# Antibody Fv variants against the MthK RCK domain

The target was the N-terminal RCK domain of MthK, a calcium-gated potassium channel from Methanothermobacter thermautotrophicus.

Target sequence: SRHVVICGWSESTLECLRELRGSEVFVLAEDENVRKKVLRSGANFVHGDPTRVSDLEKANVRGARAVIVDLESDSETIHCILGIRKIDESVRIIAEAERYENIEQLRMAGADQVIS

Starting Fv, with heavy (HC) and light (LC) chains each numbered sequentially: VH: EVQLLESGGGLVQPGGSLRLSCAASGFTLEDFYMSWVRQAPGKGLEWVSSIGEELGDTYYADSVKGRFTISRDNSKNTLYLQMNSLRAEDTAVYYCARIEPDDETGVPALDVWGQGTTVTVSS VL: QAVLTQPASLSASPGASASLTCTLRSGYSVGHANIYWYQQKPGSPPQYLLRYLSDSDKQQGSGVPSRFSGSKDASANAGILLISGLQSEDEADYYCMIFLVLDIVFGGGTKLTVL

All structures and binding outcomes here were predicted by computation rather than measured.

## Trial 1: LC Y28K

LC Tyr28, in CDR-L1, lay against target Glu24 and hydrogen-bonded to the backbone of target Gly22. The binder bearing Y28K was predicted to underperform the parent sequence by a wide margin and was discarded. No reliable binding pose emerged, so contacts could not explain the result. Added positive charge may have been unwelcome where LC Arg25 already approached target Arg2.

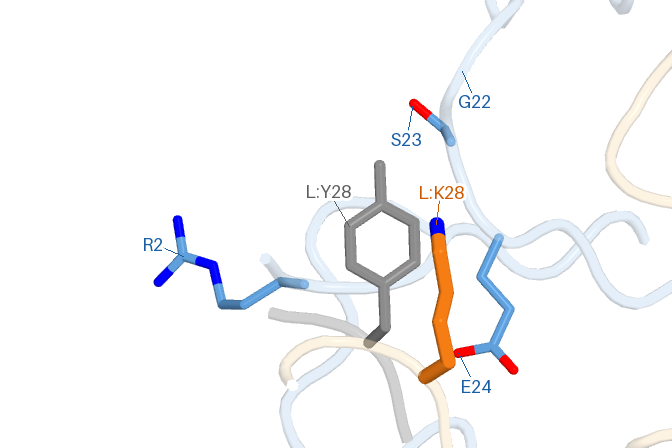
LC Y28K, with the old side chain in gray, the new in orange, and target Arg2, Gly22, Ser23 and Glu24 in blue. Each close-up shows one of several predicted models, with close polar atoms joined by dashes; the text goes by what most predictions agree on, which may be fewer bonds.

## Trial 2: LC Y28H

Histidine replaced the same tyrosine beside target Gly22 and Glu24. The predicted interface was probably worse, and tyrosine stayed. LC His28 only grazed both residues, suggesting that its smaller, more polar ring replaced neither the packing nor the hydrogen bond.

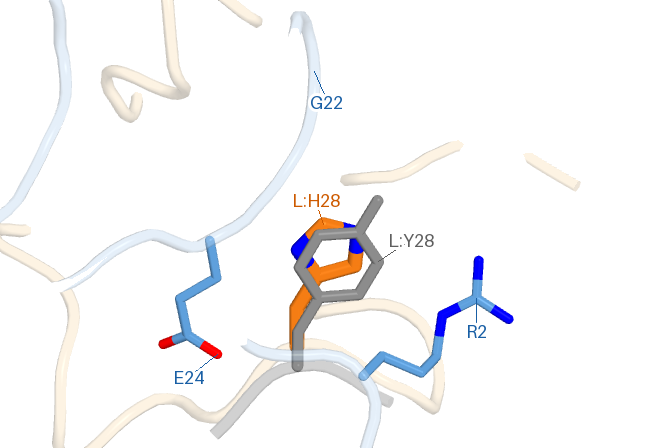
LC Y28H with target Arg2, Gly22 and Glu24.

## Trial 3: HC F32H, Y33I and P101E; LC H32Y

In CDR-H1, HC Phe32 had no steady contact and HC Tyr33 rested on target Arg40, which HC Pro101 of CDR-H3 brushed. LC His32 of CDR-L1 touched target Phe26 and Asn60, hydrogen-bonding to Asn60 and the Lys58 backbone. Swapping in all four mutations gave a stronger predicted binder, which became the parent sequence.

HC Glu101 formed salt bridges with target Lys36 and Arg40, HC Ile33 still met Arg40, and HC His32 remained unengaged. LC Tyr32 kept the Phe26 contact without the hydrogen bonds. An acid facing a basic helix was a plausible source of the gain, although no mutation was tested alone.

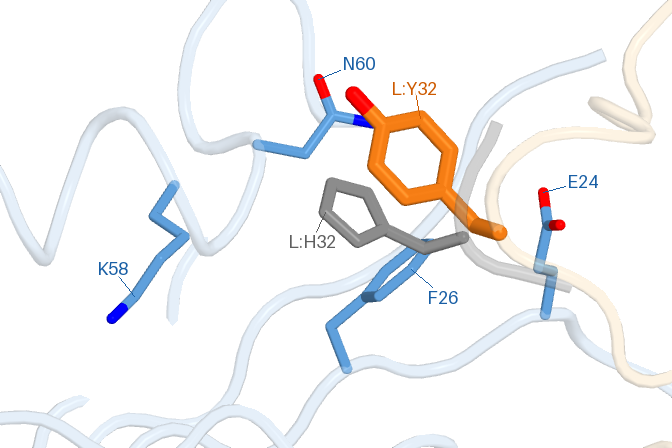
LC H32Y with target Glu24, Phe26, Lys58 and Asn60.

## Trial 4: HC A109T; LC D103G

HC Ala109 of CDR-H3 had no steady contact, while LC Asp103 of CDR-L3 sat against target Gly22. Following these mutations, predicted binding was greatly reduced, and neither was kept. Neither new residue engaged the target, and HC Tyr60 and Asp62 lost their bonds to target Arg21. Glycine may have loosened CDR-L3, or threonine may have disturbed CDR-H3.

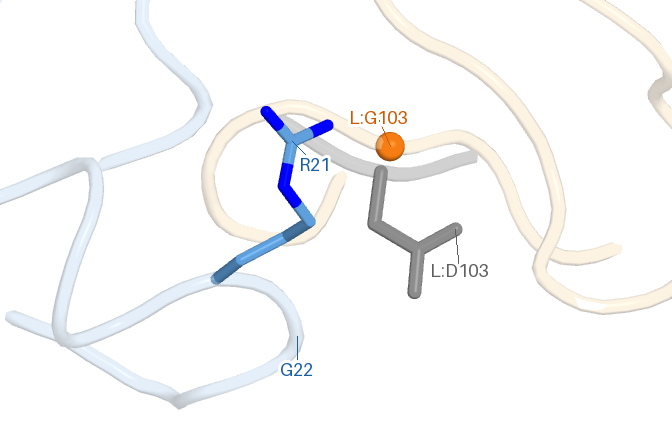
LC D103G with target Arg21 and Gly22.

## Trial 5: LC V101A

LC Val101 of CDR-L3 nestled among target Leu17, Leu20, Arg21, Val25 and Ala43, pairing its backbone with those of Gly22 and Ser23. With V101A, predicted binding suffered severely, and valine stayed. The variant could not be placed reliably on the target. Alanine presumably underfilled a hydrophobic pocket that anchored the loop.

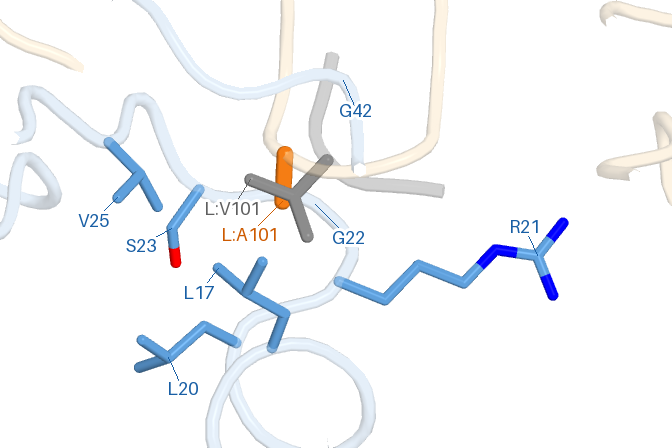
LC V101A with target Leu17, Leu20, Arg21, Val25 and their neighbors.

## Trial 6: LC Y28I

LC Tyr28 still lay against target Glu24 but had lost its hydrogen bond to Gly22 in trial 3. The binder bearing Y28I slightly outperformed the parent sequence in the prediction and replaced it. Isoleucine preserved the Glu24 contact, suggesting that neither an aromatic ring nor a hydroxyl was needed in this background.

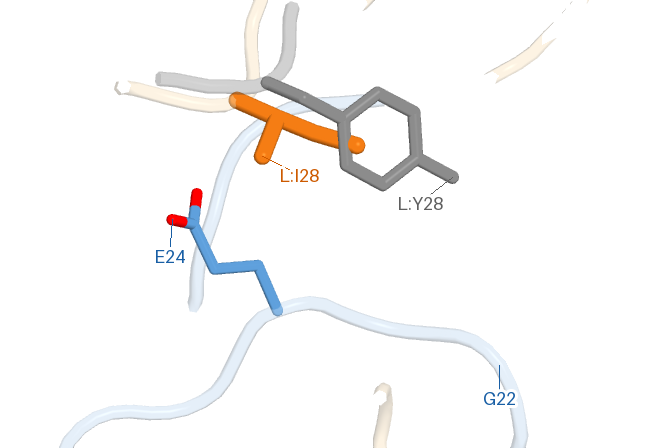
LC Y28I with target Gly22 and Glu24.

## Trial 7: HC H32Y

Tyrosine replaced HC His32, which had no steady target contact. The modelled interface was about equal to that of the parent sequence, so histidine remained. Tyrosine also found no partner, which probably explained the tolerance.

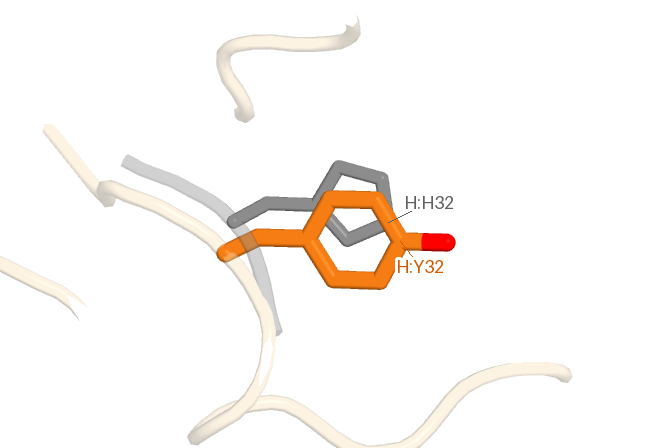
HC H32Y, with no target residue near enough to be drawn.

## Trial 8: HC I33E and E53Q; LC Y32M and V101F

HC Ile33 and HC Glu53 of CDR-H2 both touched target Arg40, the glutamate forming a salt bridge. LC Tyr32 met target Phe26 and Asn60, and LC Val101 filled its pocket. Introducing these mutations left a far weaker predicted binder, which was discarded. No dependable pose was found. Phenylalanine may have overfilled the pocket, but the other three mutations could also have contributed.

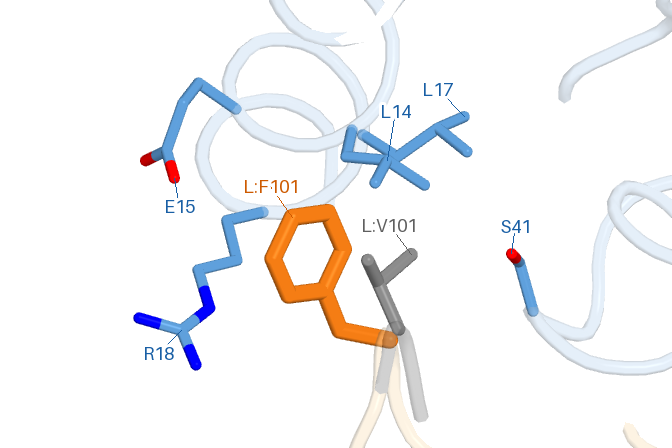
LC V101F, with the old binder laid onto the new pose, near target Leu14, Glu15, Leu17, Arg18 and Ser41.

## Trial 9: HC G52D

HC Gly52 of CDR-H2 made no steady contact. Following G52D, predicted binding was slightly enhanced, and the mutation was carried forward. HC Asp52 formed a salt bridge with target Arg40, and HC Glu54 settled against the same arginine. The gain likely reflected better charge complementarity, since a guanidinium group can engage several carboxylates.

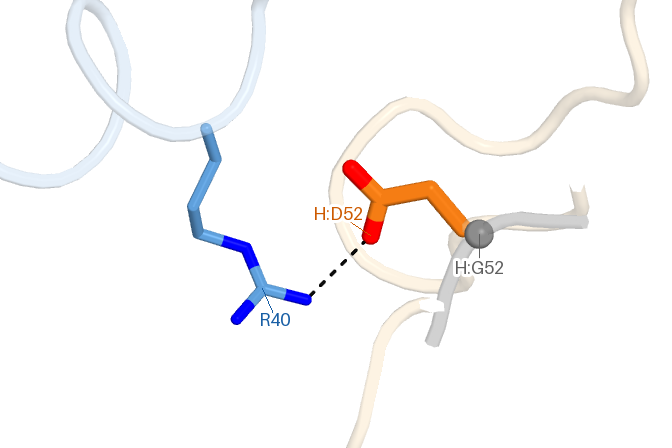
HC G52D with target Arg40.

## Trial 10: HC D31F

HC Asp31 of CDR-H1 only skimmed target Arg40. With D31F, computed binding suffered, and aspartate was retained. Phenylalanine found no steady contact, and HC Ile33, Asp52 and Glu54 lost interactions with Arg40, although HC Glu53 gained a salt bridge to it. The peripheral acid may have helped maintain the negative surroundings of that arginine.

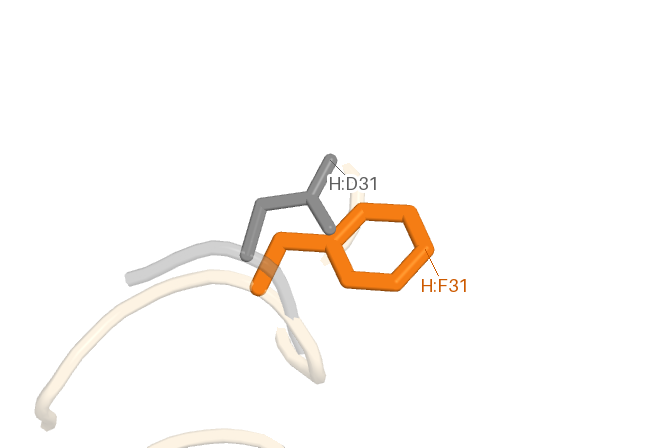
HC D31F, with no target residue close enough to appear.

## Trial 11: LC A33K

LC Ala33 of CDR-L1 had no steady target partner. The binder bearing A33K was predicted to underperform the parent sequence and was set aside. Lysine hydrogen-bonded to target Asn44, while target Arg40 traded HC Asp52 and Glu54 for HC Glu53. These contacts did not clearly explain the loss; one hydrogen bond may have been too little to repay partly burying a charge.

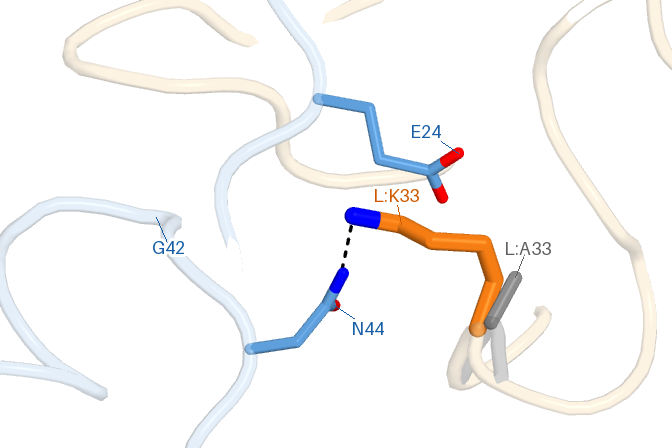
LC A33K with target Glu24, Gly42 and Asn44.

## Trial 12: HC I33D and L55W; LC L100H and V101Y

HC Ile33 touched target Arg40, and HC Leu55 of CDR-H2 touched target Ser41. In CDR-L3, LC Leu100 lay along target Gly22, Ser23 and Glu24, beside LC Val101 in its pocket. The predicted interface with all four mutations was far worse, and none was kept.

The pose shifted. LC Tyr101 met target Arg21 but missed the pocket's hydrophobic residues, and LC His100 only brushed target Ser41 and Gly42. HC Asp33 formed a salt bridge with target Arg40, and HC Trp55 reached target Glu11 and Leu14. Loss of the valine anchor was a likely cause, though not an isolated one.

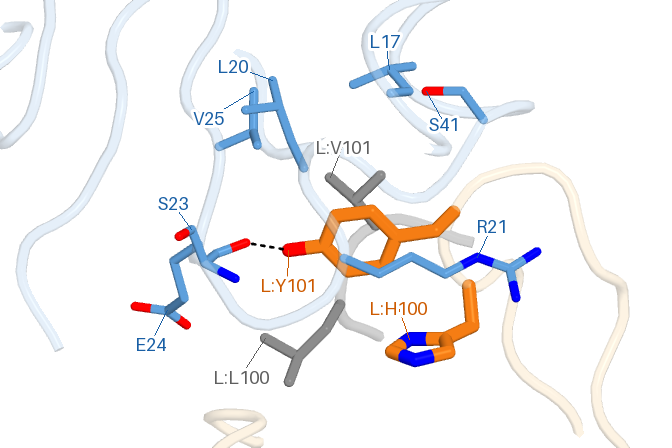
LC V101Y and L100H with target Leu17, Leu20, Arg21, Ser23, Glu24, Val25 and Ser41.

## Trial 13: LC F99L and L102Y

In CDR-L3, LC Phe99 grazed target Gly42, while LC Leu102 touched target Arg18, Arg21 and Ser41, sharing a backbone hydrogen bond with the serine. Swapping in F99L and L102Y left an about equally good predicted binder, and the parent sequence stood. Both new residues kept these contacts, and tyrosine also reached target Leu17. The preserved backbone bond may have made that position forgiving. Target Arg40 changed partners as in trial 11, suggesting that this exchange alone was not costly.

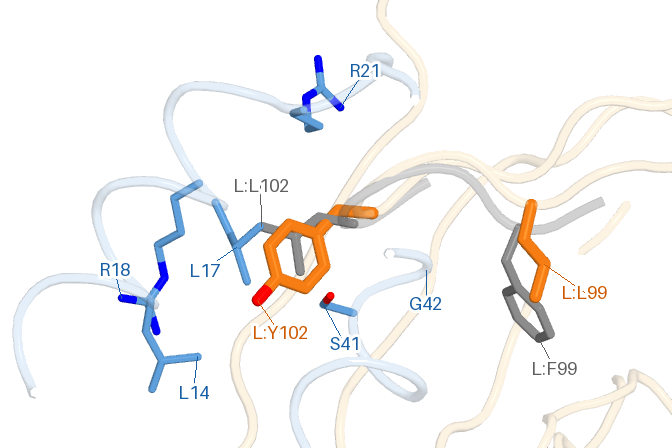
LC L102Y and F99L with target Leu14, Leu17, Arg18, Arg21, Ser41 and Gly42.

## Trial 14: HC G56E and T105E

HC Gly56 of CDR-H2 had no steady contact, and the backbone of HC Thr105 in CDR-H3 hydrogen-bonded to target Arg35. Following both mutations, predicted binding was essentially unaltered, and neither was adopted. HC Glu56 barely reached target Arg18, while HC Glu105 kept the backbone bond and added a salt bridge to Arg35. That ion pair may have gained little over leaving both charges hydrated.

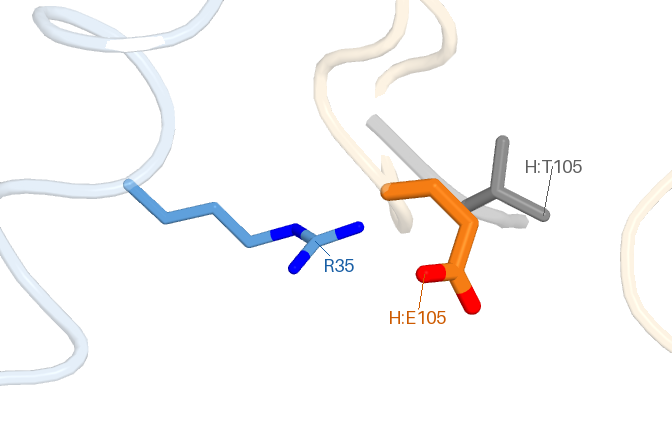
HC T105E with target Arg35.

## Trial 15: HC V107Y; LC I28N

HC Val107 of CDR-H3 lightly touched target Arg35 and Leu39, and LC Ile28 by now only grazed target Glu24. With V107Y and I28N, predicted binding improved slightly, and both entered the parent sequence. HC Tyr107 lay against Leu39 as HC Pro108 lost that contact. LC Asn28 hydrogen-bonded to Glu24, and LC Gly27 gained a backbone bond with target Arg2. Either better hydrophobic coverage or the added hydrogen bonds could have accounted for the gain.

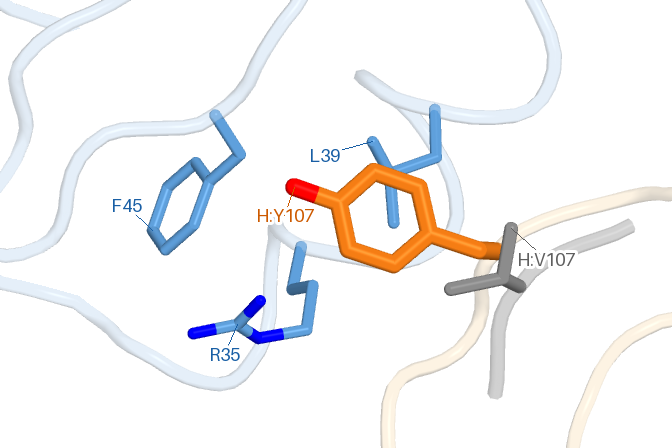
HC V107Y with target Arg35, Leu39 and Phe45.

## Trial 16: HC L55D

HC Leu55 now rested on target Leu14, with its backbone hydrogen-bonded to target Arg18. The binder bearing L55D fell far below the parent sequence in predicted binding, and leucine stayed. Aspartate made no steady contact. Although HC Glu53 gained a salt bridge to target Arg40, HC Asp52 lost its own, and HC Asp62 lost its bridge to target Arg21. Replacing a nonpolar contact with a charge in an already acidic loop probably unsettled the wider interface.

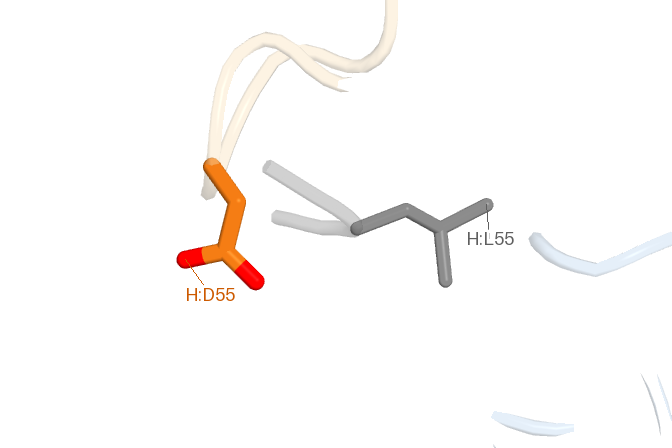
HC L55D, with the old binder laid onto the new pose and no target residue near enough to be drawn.

## The combined design: HC F32H, Y33I, G52D, P101E and V107Y; LC Y28N and H32Y

The best design came from trial 15 and built on trials 3, 6 and 9. It was predicted to bind far better than the starting Fv, with a confidently modelled interface.

Final sequence: VH: EVQLLESGGGLVQPGGSLRLSCAASGFTLEDHIMSWVRQAPGKGLEWVSSIDEELGDTYYADSVKGRFTISRDNSKNTLYLQMNSLRAEDTAVYYCARIEEDDETGYPALDVWGQGTTVTVSS VL: QAVLTQPASLSASPGASASLTCTLRSGNSVGYANIYWYQQKPGSPPQYLLRYLSDSDKQQGSGVPSRFSGSKDASANAGILLISGLQSEDEADYYCMIFLVLDIVFGGGTKLTVL

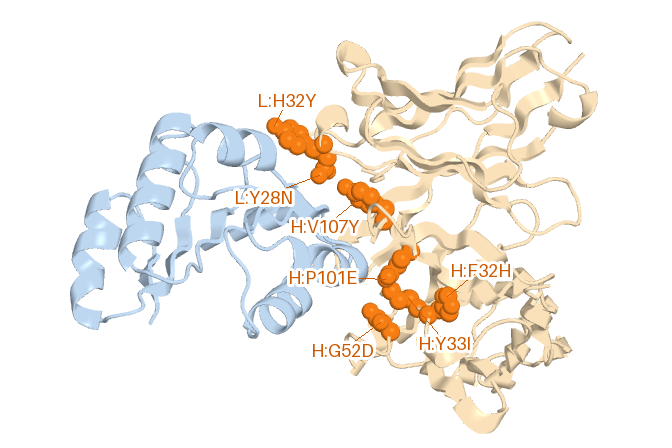
The final complex, with the target in pale blue, the binder in pale orange, and side chains that differ from the start as orange spheres.

## What the predictions favored

The predictions favored a compact hydrophobic anchor, LC Val101, in the pocket lined by target Leu17, Leu20, Val25 and Ala43. Alanine there fared far worse, as did combinations containing phenylalanine or tyrosine. LC Leu100, Leu102 and Asp103 flanked this anchor, and backbone hydrogen bonds tied the loop to target Gly22, Ser23 and Ser41. LC F99L and L102Y were tolerated together, whereas LC D103G paired with HC A109T was strongly disfavored.

The target's arginines called for well-placed acids: HC Asp52, Glu54 and Glu101 around Arg40, HC Asp57 at Arg18, and HC Asp62 at Arg21. Even the peripheral HC Asp31 was preferred to phenylalanine. More acid was not always better, however, since HC G56E with T105E brought no gain, and HC position 55 strongly preferred leucine, against target Leu14, to aspartate.

At the edges, the favored design set HC Tyr107 against target Leu39 and LC Tyr32 against target Phe26, though neither was tested alone. LC position 28 did best with an uncharged side chain that packed against or hydrogen-bonded to target Glu24. The predictions argued against lysine at LC 28 or 33 and, less firmly, against histidine at LC 28.